Nanobody mutants against a helix-turn-helix transcriptional regulator

The target is a helix-turn-helix transcriptional regulator, possibly a single domain of it: MARPTPLPGRRVRGSQTGRPIMALLDLLGRRWVLRVLWELRHDSTPTFRQLQQRCDGISSSVLADRLRDLGQADLVEHAGEGYLLTGQGRTLLERLAQLDAWAADWRPKAED

The starting design is a 112-residue nanobody: EVQLVESGGGLVQAGGSLRLSCVASGITIENQWMAWYRQPPGNERDWVATIFHGKISYADSVKGRFTVSRDNAKNTLYLQMNSLEPEDTATYYCWDVDNRIWGQGTLVTVSS

Co-folded model of the target and the binder:
């Protein structure tokens, strides 16, 4: 059975009460979720098939599940023949890009 | 070889203005997701502004004082900084979010 979409107020990984940050981390940690958001970053509104091709190796059933999760989270929407980020989805992706920039400077402890 | 090179930094008194440039080579920045970051002395890089699909977003601390623009013919991203404050002292970097490439940085020092 498909896993429930991690949303605020639901039992999610790391939070029995569904703290919003933990719901978000549970969602973003699901395979392909970050990749789907990334591939929607430009205003090309890809069809399901085009998005599948951009996500290199994702199955149709997994992509459908990820799009359902992202839709329920109001991060991705279907419009006409294609998919696009919602306003919230675009704002989230901008924050993730800032985290990506932070990670570029991240200095793990040196291994001896 | 892909490079981003910032320039235009320097010493300026509080209330002054500077215009930073980020010249790209090896890539075309037209329609790229680009950003400005700054690293105050002894601190991590902080987001300043983003330009993406004609949309420009600013950190609250710089709204109304800083302006981003892009000259596609010169393959150059600009940051116009007005009403500078000592808290704006930092090394300023341009960042190509799509390609994950930093420039070398240009130092801005704002004296009181």
């Amino acid at each position: 059975m498909a896993r429930p979409t991690p949303l605020p107020g639901r039992r999610v990984r790391g939070s029995q009460t569904g703290r919003p940050i933990m719901a978000l981390l549970d969602l973003l940690g699901r395979r392909w979720v970050l990749r789907v958001l990334w591939e929607l970053r430009h205003d090309s509104t890809p069809t399901f098939r085009q998005l599948q091709q951009r996500c290199d190796g994702i199955s149709s059933s997994v992509l459908a599940d990820r799009l359902r999760d992202l839709g329920q989270a109001d991060l991705v929407e279907h419009a006409g023949e294609g998919y696009l980020l919602t306003g919230q989805g675009r704002t989230l992706l901008e924050r993730l890009a800032q985290l990506d920039a932070w990670a570029a400077d991240w200095r793990p402890k040196a291994e001896d | 070889e892909v490079q981003l090179v910032e320039s235009g930094g320097g010493l300026v008194q509080a209330g002054g203005s500077l215009r930073l440039s980020c010249v790209a080579s090896g890539i075309t920045i037209e329609n790229q997701w680009m950003a400005w970051y700054r690293q105050p002395p002894g601190n991590e890089r902080d987001w300043v502004a983003t330009i993406f699909h004609g949309k420009i977003s600013y950190a609250d601390s710089v709204k109304g004082r800083f302006t981003v623009s892009r000259d596609n013919a010169k393959n150059t991203l600009y940051l116009q900084m007005n009403s500078l404050e000592p808290e704006d002292t930092a090394t300023y970097y341009c960042w190509d979010v799509d390609n994950r490439i930093w420039g070398q940085g240009t130092l801005v020092t704002v004296s009181s």

Residues are numbered sequentially along each chain, without antibody-specific numbering. All structures and outcomes here are computed predictions, unverified by measurement.

The nanobody sits across a helical face of the target and a neighbouring loop. Its CDR2 meets the target's loop residues Arg41, His42 and Asp43, its CDR1 covers target Leu93, Glu94 and Ala97, and its CDR3 reaches target Trp38, Arg41, His42, Asp100 and Ala101. The framework joins in, with binder Trp47 against target Gln98, Tyr37 and Trp102 against target Ala101, and Arg45 paired with target Asp105.

Mutant 1. F52K replaces a CDR2 ring that lies against target Arg41 and His42. With F52K in place, the binder is predicted to bind far worse than the starting design. No reliable pose emerges. Lysine probably suffers from bringing a positive charge near the target's arginine.

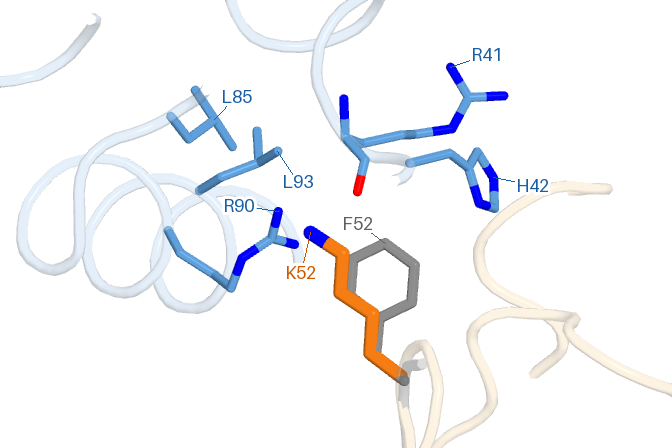
F52K laid onto the earlier pose near target Arg41, His42 and Arg90, with the old side chain gray, the new one orange and target residues blue. Dashes in these pictures mark polar contacts in a single prediction; the discussion ignores those that don't recur across predictions.

Mutant 2. N31I/D98N changes CDR1 Asn31, which grazes target His42, and CDR3 Asp98, which forms a salt bridge with target Arg41 and a hydrogen bond with His42. The binder is expected to bind much less tightly, and cannot be placed with confidence. Asparagine keeps aspartate's shape without its charge, so the lost salt bridge is a suspect, though N31I may contribute.

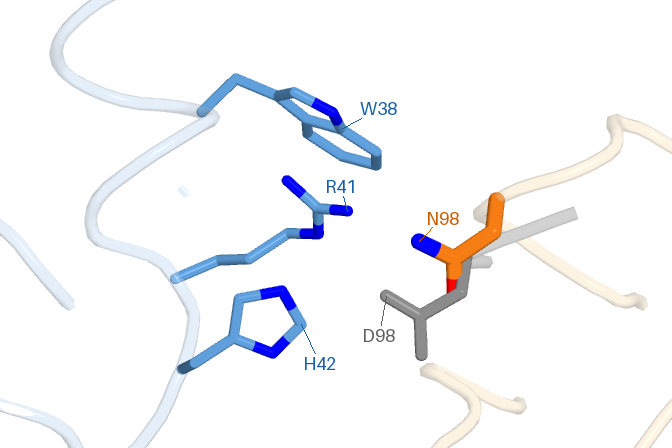
D98N beside target Trp38, Arg41 and His42.

Mutant 3. F52G/D98N alters two binder residues that both contact target Arg41 and His42. Predicted binding is severely impaired, and the pose is uncertain. Removing a ring and a charge together probably leaves little to hold this loop.

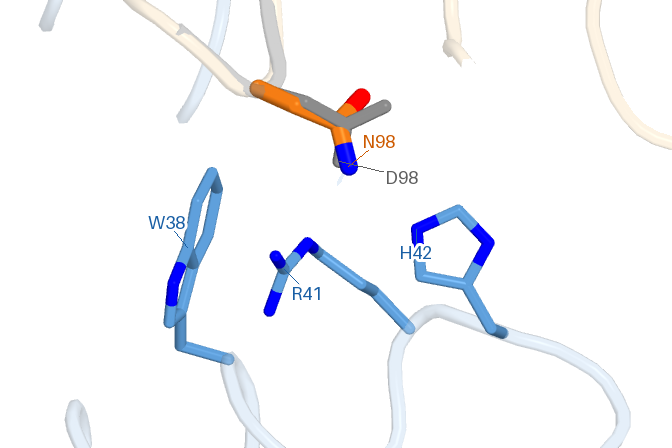
D98N laid onto the earlier pose by target Trp38, Arg41 and His42.

Mutant 4. F52V/W95Y/D98P/R100Y changes the same two positions, plus Trp95, which rests on target Ala101, and Arg100, which pairs with target Asp100. This mutant is predicted to bind far worse and has no dependable pose. Proline removes a charge and constrains the CDR3 backbone, but the four effects cannot be separated.

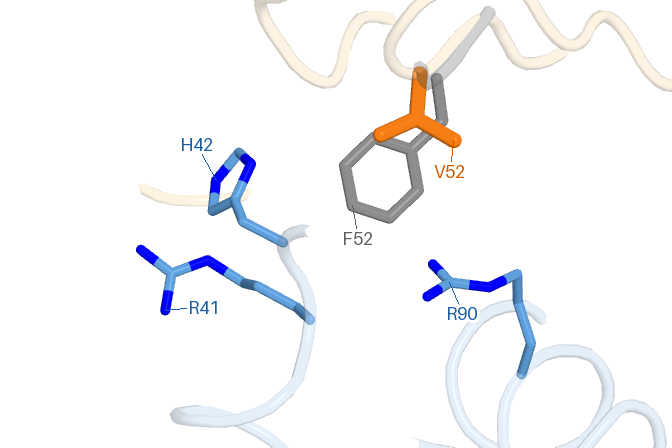
F52V laid onto the earlier pose near target Arg41, His42 and Arg90.

Mutant 5. H53R/R100F replaces CDR2 His53, which lies against target His42 and Asp43, and the arginine that bridges to target Asp100. Much weaker binding is expected, and the model finds no convincing placement. Arg53 may be too long or too positive for a site near target Arg41 and Arg90, while Phe100 offers the target's aspartate no hydrogen bond.

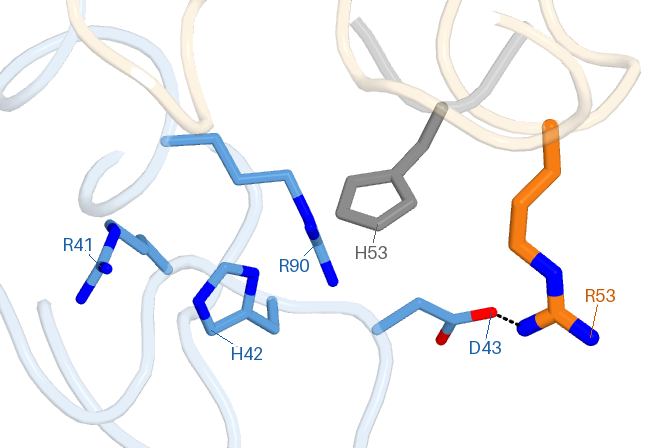
H53R near target Arg41, His42, Asp43 and Arg90.

Mutant 6. R100Y alone changes the CDR3 partner in the salt bridge with target Asp100. Predicted binding is improved, and this becomes the best design so far, with R100Y carried forward. Binder Tyr100 both hydrogen-bonds to the aspartate and leans against it. A ring with a hydroxyl apparently serves better than a flexible charged chain, which suggests that mutant 4 suffered from its other mutations.

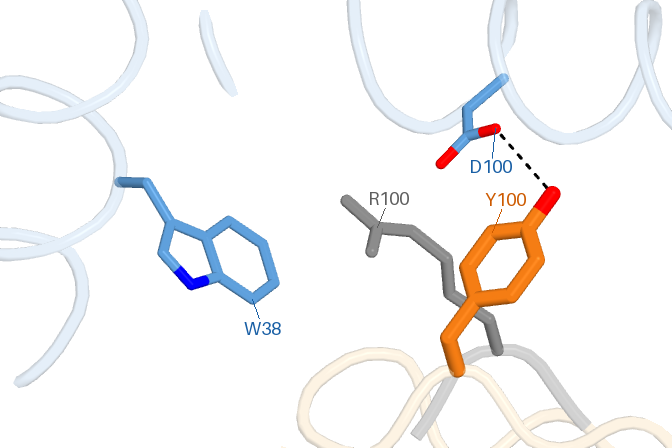
R100Y beside target Asp100 and Trp38.

Mutant 7. W33Y/H53N/V97I/D98Q touches all three CDRs. Trp33 now spans target Trp38, Arg41, Leu93, Glu94 and Ala97, and His53 hydrogen-bonds to target His42 and the backbone of Arg41 and Asp43. Val97 meets target Trp38, and Asp98 holds Arg41. The mutant is predicted to bind far worse than the best design so far, with no trustworthy pose. Losing the charge at 98 again is one possible cause among four.

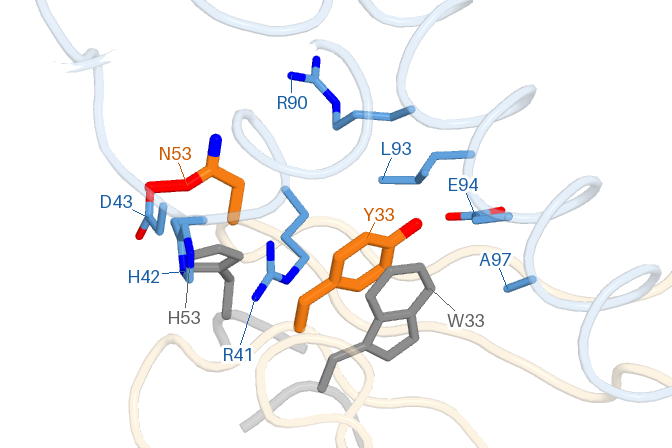
W33Y and H53N near target Arg41, His42, Asp43, Leu93 and Ala97.

Mutant 8. H53L/D98T replaces two residues that hydrogen-bond to target His42, the second also bridging to Arg41. The binder is expected to bind less tightly. The pose shifts, with Leu53 against target Asp43 and Arg90, and Thr98 reaching Arg41 through a backbone hydrogen bond. These contacts seem a poor exchange for the lost polar ones.

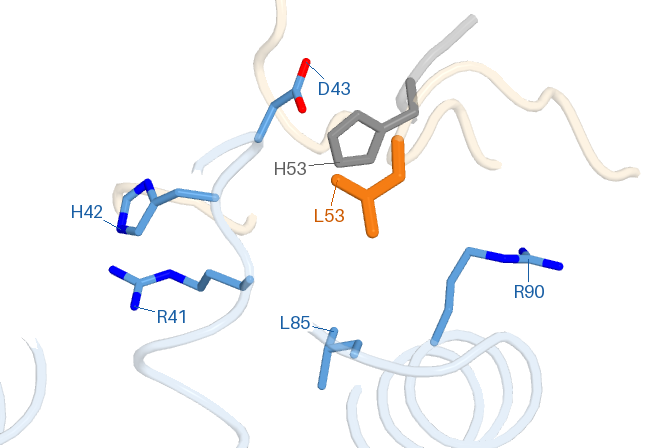
H53L, with the old binder laid onto the new pose, near target His42, Asp43 and Arg90.

Mutant 9. I29V/F52L changes CDR1 Ile29, which has no lasting target contact, and the ring against target Arg41 and His42. Predicted binding is essentially unchanged, and neither mutation is kept. Val29 stays out of the interface, while Leu52 only brushes target Arg41, His42 and Arg90. Position 52 apparently does not require an aromatic ring.

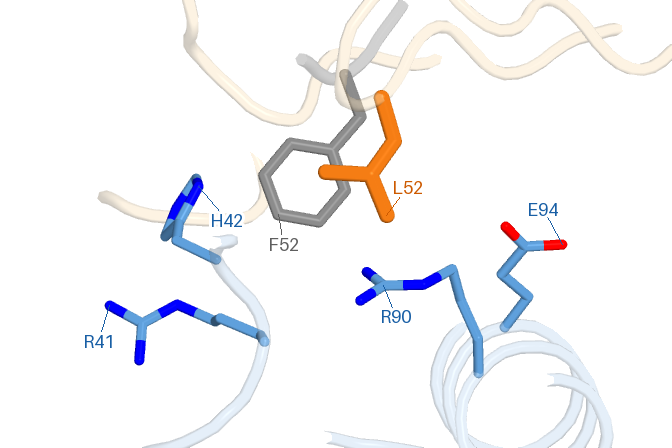
F52L near target Arg41, His42 and Arg90.

Mutant 10. W33L/F52V/H53D/V97F changes the broad tryptophan contact with the target's helices, both CDR2 contacts with its loop, and the valine against target Trp38. The mutant is predicted to bind worse. Leu33 keeps target Trp38 and Arg41 but loses Leu93, Glu94 and Ala97. Val52 touches His42, Asp53 hydrogen-bonds to the loop, and Phe97 extends to target Ala97 and Ala101. Binder Ser57 gains a bond to target Glu94, but binder Lys55 nears the like-charged Arg90, and Trp95 and Arg45 lose some packing. Reduced coverage of the helix may explain part of the decline.

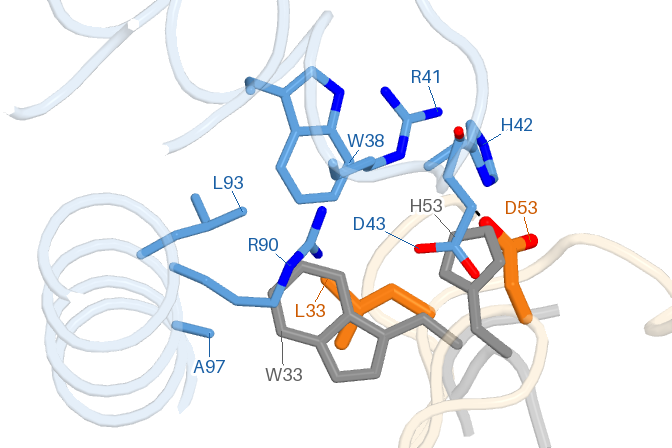
H53D and W33L near target Trp38, Arg41, His42, Asp43 and Leu93.

Mutant 11. D98W changes only the aspartate that engages target Arg41 and His42. The binder is expected to bind far less tightly, and no credible pose is found. Extra aromatic surface seems no substitute for the salt bridge, and may crowd the site.

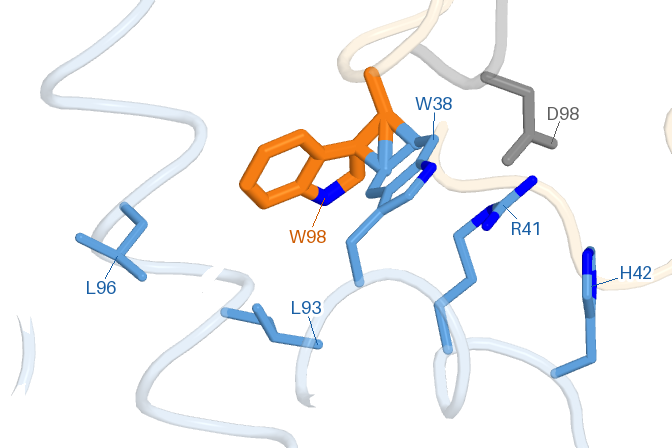
D98W near target Trp38, Arg41, His42 and Leu93.

Mutant 12. D98H puts a smaller, polar ring in place of that same partner of Arg41 and His42. Predicted binding is greatly impaired, with the placement unresolved. Histidine can hydrogen-bond but offers no negative charge, so both single mutants point to a need for the carboxylate.

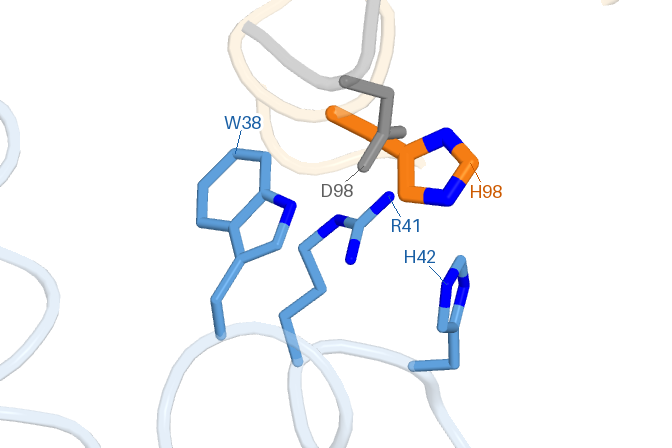
D98H beside target Trp38, Arg41 and His42.

Mutant 13. F52L/D98G again changes the pair that contacts target Arg41 and His42. With these mutations in place, the binder is predicted to bind worse. Leu52 lies against target Arg90, and Gly98 makes only a backbone hydrogen bond to Arg41. Binder Thr50 gains contact with target Glu94 as Trp33 loses it, and Trp95 leaves target Asp100. Since F52L was tolerated in mutant 9, D98G is the likelier cause.

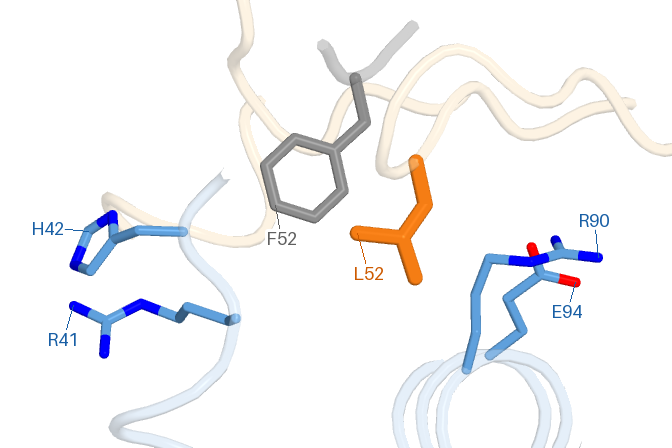
F52L near target Arg41, His42, Arg90 and Glu94.

Mutant 14. F52I/H53D replaces the ring against target Arg41 and His42 and the histidine bonded to that loop. The binder is expected to bind much more tightly, and both mutations enter the best design so far. Ile52 rests against His42, while Asp53 hydrogen-bonds to His42 and the backbone of Asp43. The contacts do not explain so large a gain, since Asp53 sits near the like-charged Asp43 and binder Trp33 loses target Glu94. H53D also appeared in mutant 10, so its value may depend on the accompanying residues.

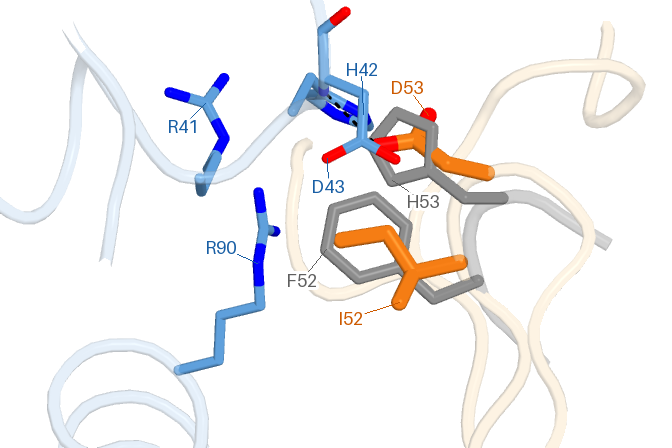
H53D and F52I beside target Arg41, His42, Asp43 and Arg90.

Mutant 15. W33F/G54S/K55Y/V97N changes Trp33, which covers target Trp38, Arg41, Leu93 and Ala97, and Val97, which meets Trp38. In CDR2, Gly54 has no persistent contact and Lys55 lies near the like-charged target Arg90. Predicted binding is improved, and all four mutations join the best design so far. Phe33 keeps the tryptophan's partners, Ser54 hydrogen-bonds to target Asp43, Tyr55 lies against Arg90, and Asn97 adds a bond to target Asp100 while still touching Trp38. Binder Ile52, Ser57 and Trp95 gain contacts with target Arg41, Glu94 and Ala104 respectively, while a few framework contacts lapse. New hydrogen bonds and relief of charge repulsion probably help, but no mutation can be credited alone.

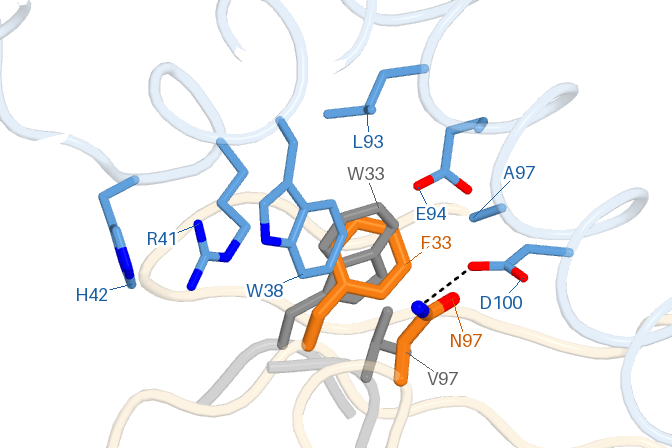
W33F and V97N near target Trp38, Arg41, Leu93, Ala97 and Asp100.

Mutant 16. N31T changes the CDR1 residue that grazes target His42. The mutant is predicted to bind about as well as the best design so far, and the mutation is not kept. Thr31 makes the same glancing contact, consistent with a position at the interface's edge.

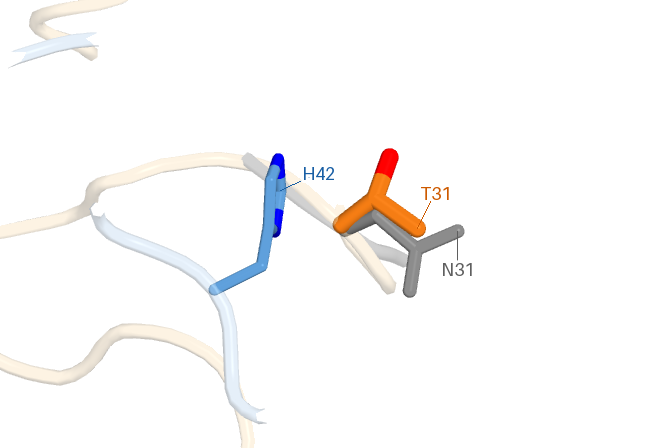
N31T near target His42.

The best design overall is mutant 15, carrying W33F/F52I/H53D/G54S/K55Y/V97N/R100Y. Its interface is modelled with confidence, and it is predicted to bind far better than the start: EVQLVESGGGLVQAGGSLRLSCVASGITIENQFMAWYRQPPGNERDWVATIIDSYISYADSVKGRFTVSRDNAKNTLYLQMNSLEPEDTATYYCWDNDNYIWGQGTLVTVSS

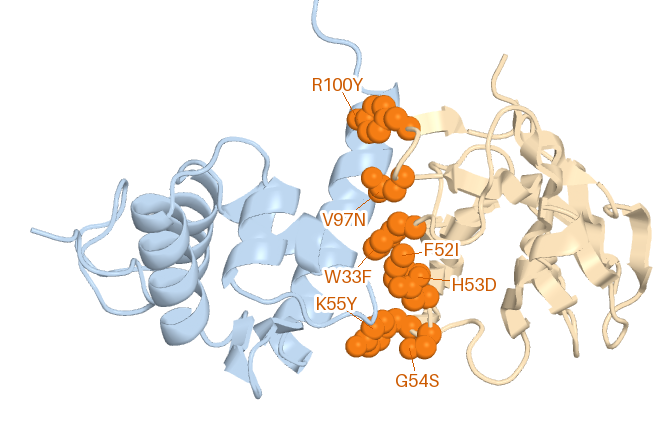
The whole final complex, with the target pale blue, the binder pale orange and side chains that differ from the start as orange spheres.

The predictions most consistently favor aspartate at binder position 98, paired with target Arg41; every mutant that replaces it is predicted to fare worse. They also favor tyrosine at 100, giving target Asp100 both a ring and a hydrogen bond. The remaining preferences come from combined mutations and are less certain. The target's loop suits a branched hydrophobic residue at 52 and small hydrogen-bonding residues at 53 and 54, here Ile, Asp and Ser. Its helices suit a ring at 33 that reaches from Trp38 to Leu93 and Ala97, tyrosine at 55 against Arg90, and asparagine at 97 toward Asp100. Binder Tyr37, Trp95 and Trp102 cover target Ala101, and Arg45 pairs with Asp105, though none is tested alone. The predictions argue against neutralizing position 98, placing positive charge in CDR2 near the target's arginines, or giving up coverage of the helical patch around Leu93.